Substitutions in a minibinder against a putative restriction endonuclease domain-containing protein

The target is a bacterial putative restriction endonuclease domain-containing protein.

Target sequence: MKSESTKKDKYTYKDYLSWTDDGRWQLIEGIAYDMSPSPSVQHQRVLRKLLVRFDLFLEGKQCEVFSAPFDVRLPEGDEKDEDVKTVVQPDILVVCDESKLDKRGCKGPPDLIVEIVSSSSASMDYIKKLNLYERHGVKEYWIVNPENKTAMIYRLNERKEYEAPEIHSDGDVIESKVLEGFFVNLREIFEE

Starting binder sequence: MKKEMFKIVRTLYGLVSSEELNLKRKAKENPDDEELREKYEEAAEIASAAIAIYEEMLPELKK

All structures and binding effects described here are computed predictions, and none has been measured.

1. Binder R25, in helix 1, rests against target K149 despite their shared positive charge. What does R25V do? The design ranks far lower, so the starting sequence remains the baseline. The model no longer places the binder reliably on the target. Arginine's long, polar side chain probably contributes more than the charge repulsion costs.

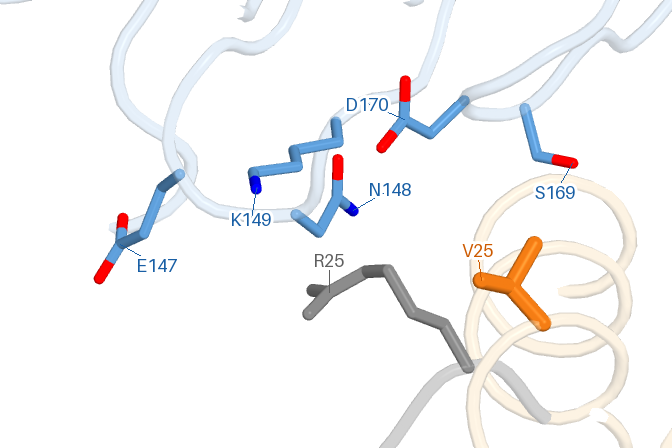
R25V near target N148, K149 and S169, with the old side chain gray, the new one orange and target residues blue, as in all the close-ups. Only one of the repeated predictions is pictured each time, with dashes for its possible hydrogen bonds; only those that persist from model to model count as bonds in the text.

2. Binder S18 grazes target T150, M152 and I167. How does S18A fare? It is predicted to bind more tightly and becomes the baseline. Alanine keeps these light contacts and also brushes target N148, although binder N22 loses its hydrogen bond to that residue. A small nonpolar group may suit this largely hydrophobic patch better than a hydroxyl does.

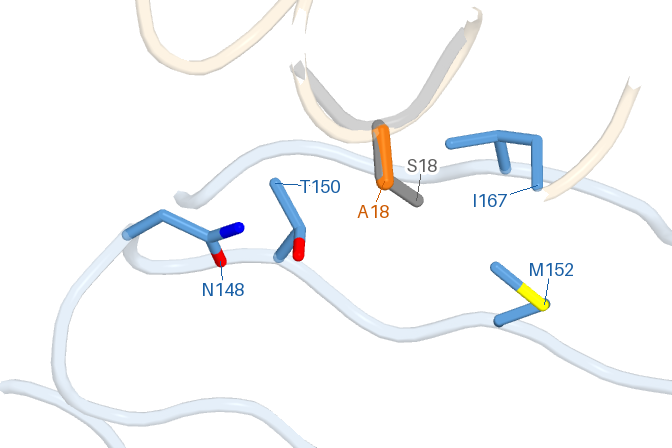
S18A beside target N148, T150, M152 and I167.

3. What follows from T11A, where the binder's threonine lightly touches target Y126, I127 and L130? The modelled interaction gets stronger, and the substitution is kept. Alanine packs against target Y126, and its backbone hydrogen-bonds to that residue. The smaller side chain probably lets binder helix 1 settle closer to the target helix.

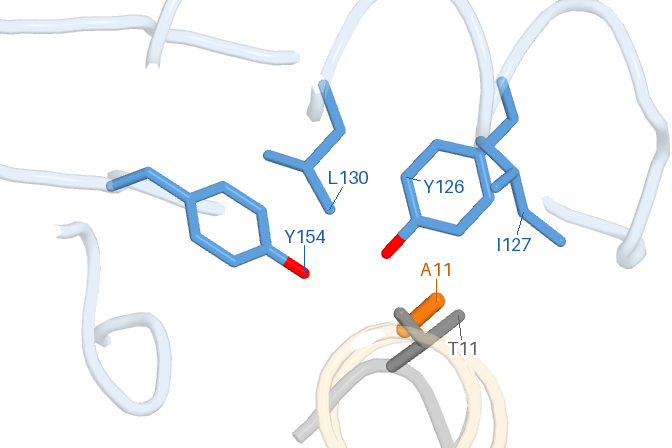
T11A facing target Y126, I127 and L130.

4. Binder L58, in helix 2, has no lasting contact with the target. Does L58K matter? The ranking is about the same, and the baseline stands. Lysine finds no steady partner either, and binder K62 stops packing on target R159 at no evident cost.

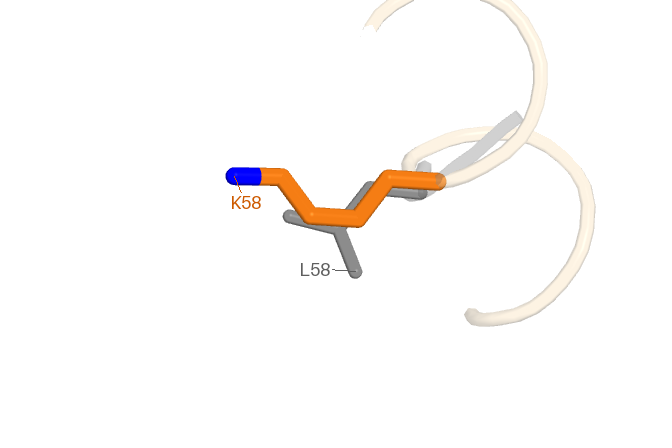
L58K, with no target residue near enough to draw.

5. Binder R10 forms a salt bridge with target E134, hydrogen-bonds to N131 and the Y162 backbone, and packs on Y154, Y162 and E163. Binder G14 skims target Y126, M152, Y154, P165 and I167. What is the effect of R10H/G14S? Predicted binding is far weaker, and the pair is dropped. No dependable bound arrangement emerges. Histidine lacks arginine's reach and reliable charge, while serine may crowd a close approach, so either could be responsible.

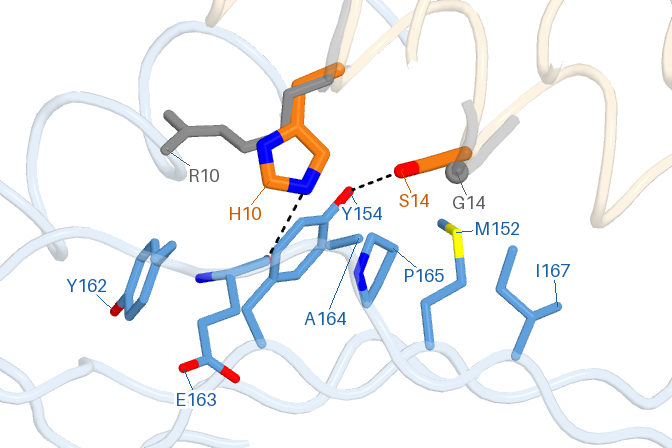
R10H/G14S among target M152, Y154, Y162, P165 and I167.

6. Binder F6 just reaches target Y162, and binder L15 packs on target A122 and Y126. Where does F6I/L15K rank? It ranks lower and is set aside. I6 has no steady contact, and K15 retains only Y126. Binder K7 gains a salt bridge to target E134, but binder Y54 loses its hydrogen bond to the target A164 backbone and binder K62 leaves target R159. Reduced nonpolar contact is a plausible cause, though the two substitutions cannot be separated.

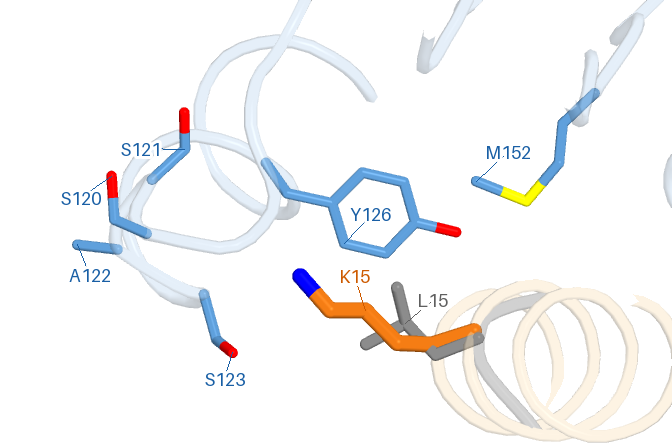
L15K near target A122 and Y126.

7. Binder R25 still lies against the positively charged target K149. What happens when R25E reverses its charge? The modelled interaction gets much weaker, so arginine stays. Glutamate forms no salt bridge with K149 and only grazes target S169, while binder K62 loses its packing on target R159. Together with R25V, this suggests that arginine's reach and packing matter more here than matching charges.

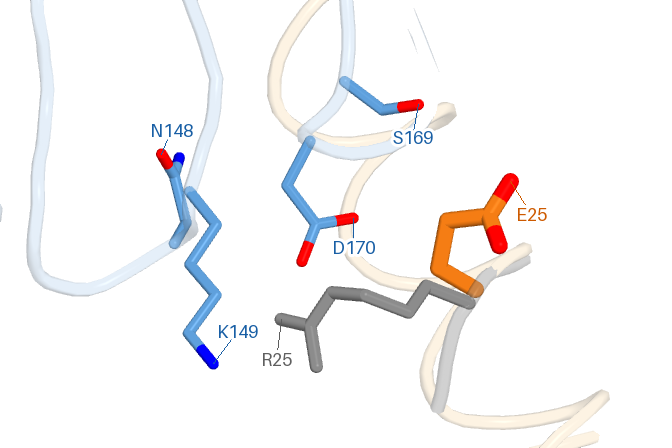
R25E near target N148, K149, S169 and D170.

8. Binder A18 now packs on target T150, while binder Y54 packs on target A164 and hydrogen-bonds to its backbone. How does A18V/Y54F compare with the baseline? It ranks far lower and is not kept. Valine adds packing on target M152, and binder N22 regains its hydrogen bond to target N148. However, phenylalanine keeps only the packing on A164, and binder R25 comes away from target K149. The missing hydroxyl, a bulkier residue displacing helix 1, or both could explain the result.

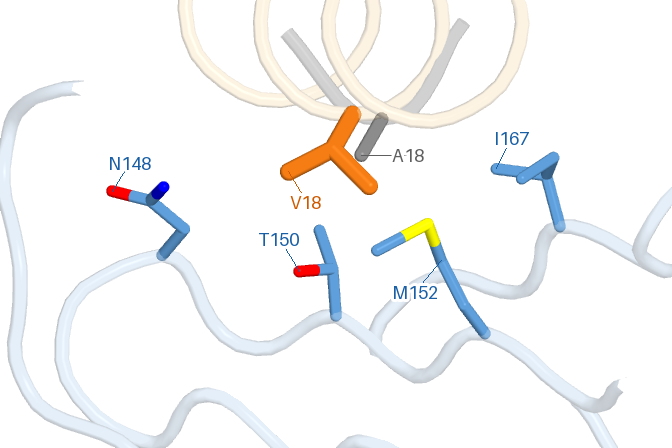
A18V beside target T150, M152 and I167.

9. Binder V16 makes no steady target contact, and binder K62 packs on target R159. What comes of V16T/K62Y? The design is predicted to bind more tightly, and both substitutions enter the baseline. T16 stays out of contact, whereas Y62 packs on target R159 and E161 and hydrogen-bonds to E161. Binder A11 also gains packing on target I127. Tyrosine's ring and hydroxyl offer the likelier explanation, but neither substitution is tested alone.

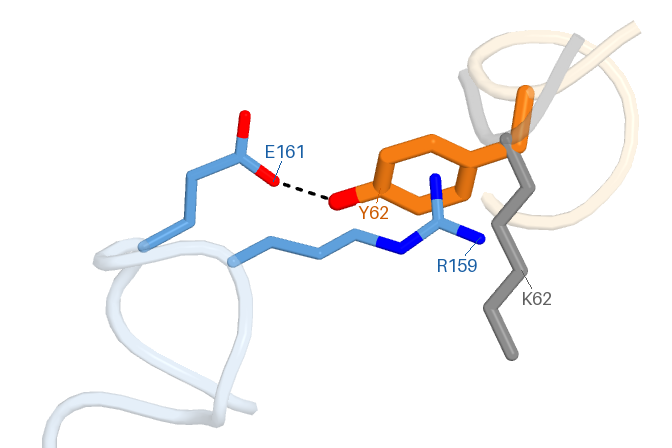
K62Y next to target R159 and E161.

10. Does Y40H, at a binder helix 2 position with no steady target contact, affect the prediction? The modelled interaction is essentially unchanged, and tyrosine stays. Histidine also sits clear of the target. A salt bridge appears between binder K3 and target E161 without lifting the rank.

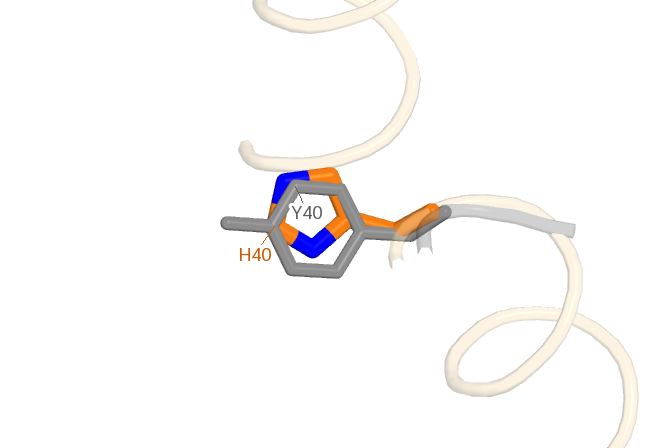
Y40H, with no target residue in drawing range.

11. Binder L21 packs on target I167 and H168. What does L21F do there? It is predicted to bind more weakly, so leucine is retained. Phenylalanine keeps those contacts and extends to target S169, so lost contacts do not explain the result. The rigid ring may simply fit this strand less comfortably.

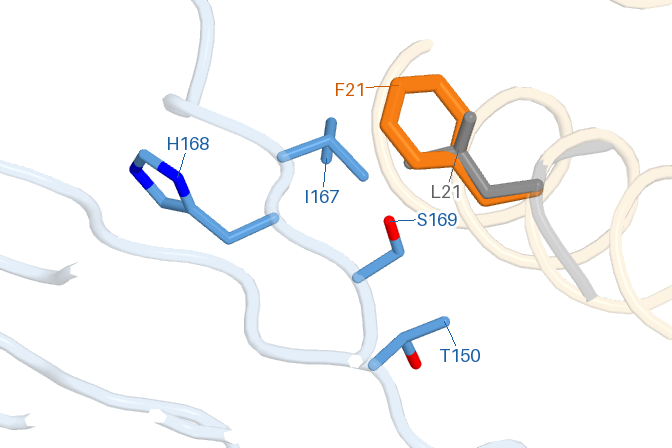
L21F against target I167, H168 and S169.

12. Neither binder M1, at the chain's start, nor binder A50, in helix 2, steadily touches the target. How does M1G/A50V fare? It ranks higher and becomes the baseline. Both positions remain out of contact. The salt bridge from binder K3 to target E161 appears, but it also did so with Y40H, to no benefit. The contacts therefore leave this gain unexplained.

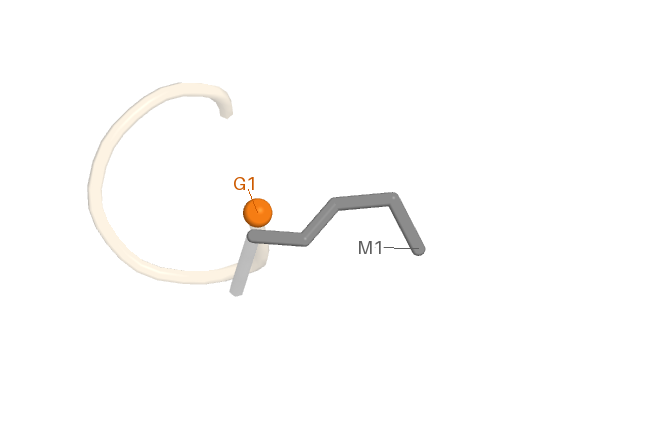
M1G, with no target residue close enough to show.

13. Binder R10 pairs with target E134, packs on Y154 and hydrogen-bonds to the Y162 backbone. Binder A11 packs on target Y126 and I127, with a backbone hydrogen bond to Y126. What is the result of R10K/A11E? The modelled interaction gets far weaker, and the baseline holds. Lysine keeps the salt bridge and hydrogen bond but packs on Y162 instead of Y154. Glutamate keeps I127 and hydrogen-bonds to target N131, yet loses Y126. Binder R25 also loses a hydrogen bond to the target N148 backbone. Losing contact with those two target tyrosines, Y126 and Y154, may be the cost, though each substitution's share is unknown.

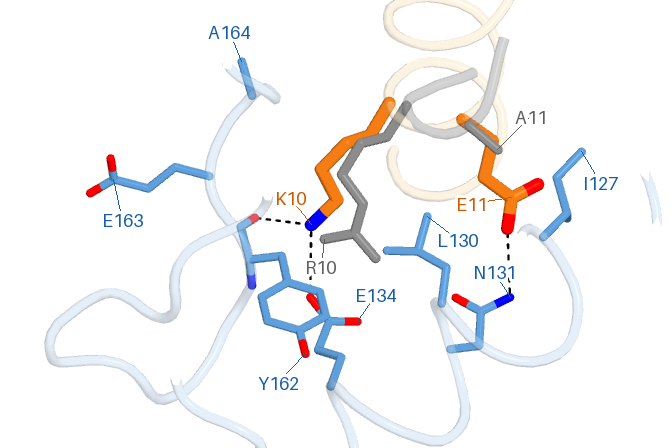
R10K/A11E near target I127, N131, E134 and Y162.

14. With binder A11 seated against target Y126 and I127, what does A11L do alone? The design ranks lower, and alanine stays. Leucine packs on I127 but loses both the packing and the backbone hydrogen bond with Y126, and binder N22 loses its hydrogen bond to target N148. Threonine, glutamate and leucine all engage Y126 less than alanine does, suggesting that small size is what counts.

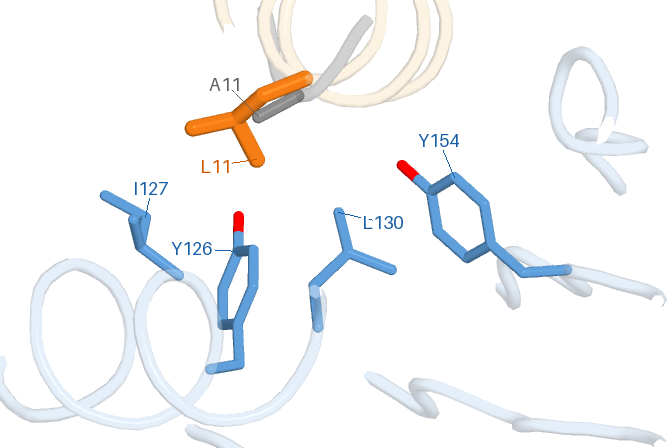
A11L facing target Y126, I127 and L130.

15. Binder K26 follows R25 in helix 1 but has no lasting target contact. What does K26L change? Predicted binding is about the same, so the substitution is not adopted. Leucine makes no steady contact either. The hydrogen bond from binder N22 to target N148 disappears, which suggests it is dispensable.

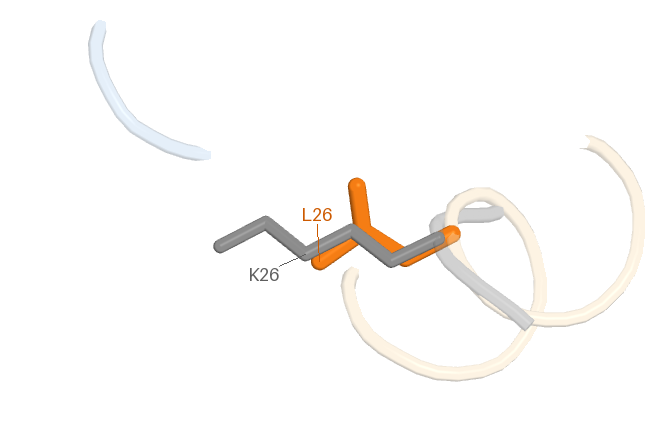
K26L, with no target residue near enough to appear.

16. Binder I8 and L58 both lack steady target contacts. Where does I8L/L58K rank? It comes out roughly level with the baseline, which is retained. L8 brushes target I127 and K58 forms a salt bridge with target E163, while binder A11 loses its packing on I127. These changes may offset one another, or each may matter little.

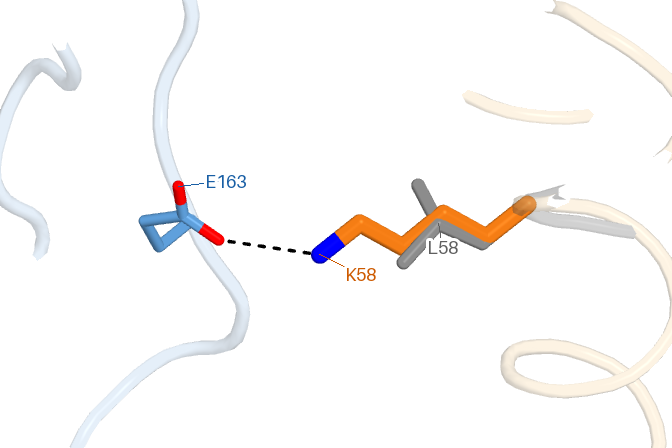
L58K near target E163.

17. What does L58K do by itself on this baseline, where the binder's leucine still has no steady target partner? Again the ranking hardly moves, and leucine stays. The salt bridge to target E163 forms, this time with no contact lost elsewhere. Such a pair, probably exposed to water, may barely repay the cost of desolvating its charges.

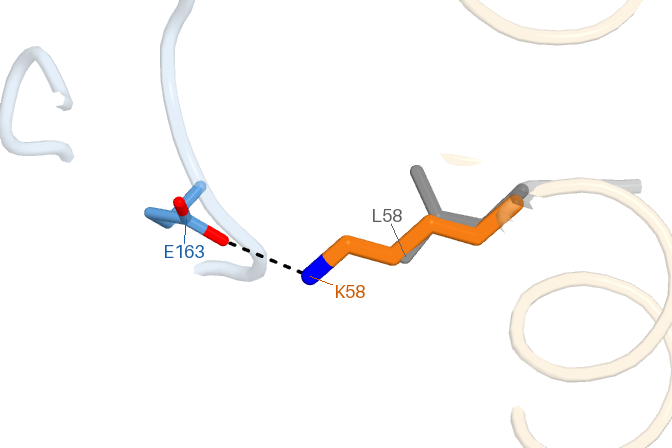
L58K alongside target E163.

18. Binder K7 packs on target N131 and forms a salt bridge with target E134. How does K7T fare? It is predicted to bind more weakly and is not carried forward. Threonine only grazes N131 and loses E134. The salt bridge from binder K3 to target E161 and the hydrogen bond from binder N22 to target N148 also disappear. Lysine's length and charge both seem useful here.

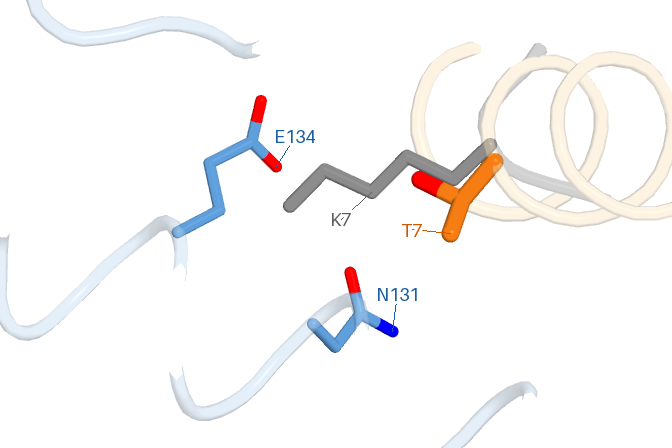
K7T near target N131 and E134.

The best design is the baseline from trial 12, carrying M1G/T11A/V16T/S18A/A50V/K62Y. It ranks far higher than the start, and its interface is predicted with confidence.

Final binder sequence: GKKEMFKIVRALYGLTSAEELNLKRKAKENPDDEELREKYEEAAEIASAVIAIYEEMLPELYK

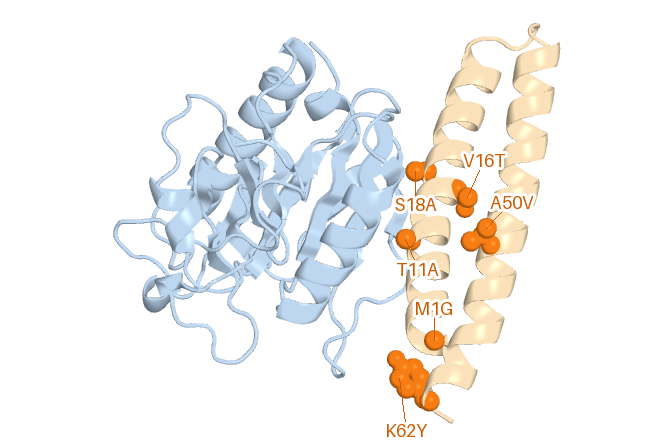
The final complex, with the target pale blue, the binder pale orange and side chains that differ from the start shown as orange spheres.

The predictions favor a binder whose first helix carries most of the interface through long, positively charged side chains and a closely fitting nonpolar face. Binder K7 and R10 pair with target E134, and R10 also reaches Y154 and the Y162 backbone. Binder R25 lies along target K149 and hydrogen-bonds to the N148 backbone, and is favored despite the like charge.

The favored nonpolar face has alanine at binder position 11, against target Y126 and I127, and at position 18, near target T150. Leucine suits position 21, on target I167 and H168. Binder G14 and L15 are worth retaining, though each is changed only in a pair. Binder Y13, on target A164 and P165, and binder S17, on target I167, also contribute contacts but are untested. In helix 2, tyrosines at 54 and 62 offer both packing and hydrogen bonds, to target A164 and to the R159–E161 loop respectively, again on evidence from paired substitutions.

The predictions argue against shortening binder K7 or R25, enlarging A11 or L21, and, less directly, replacing R10 or enlarging A18. The substitutions tried at binder positions 8, 26, 40 and 58 make little difference, even when they add a salt bridge.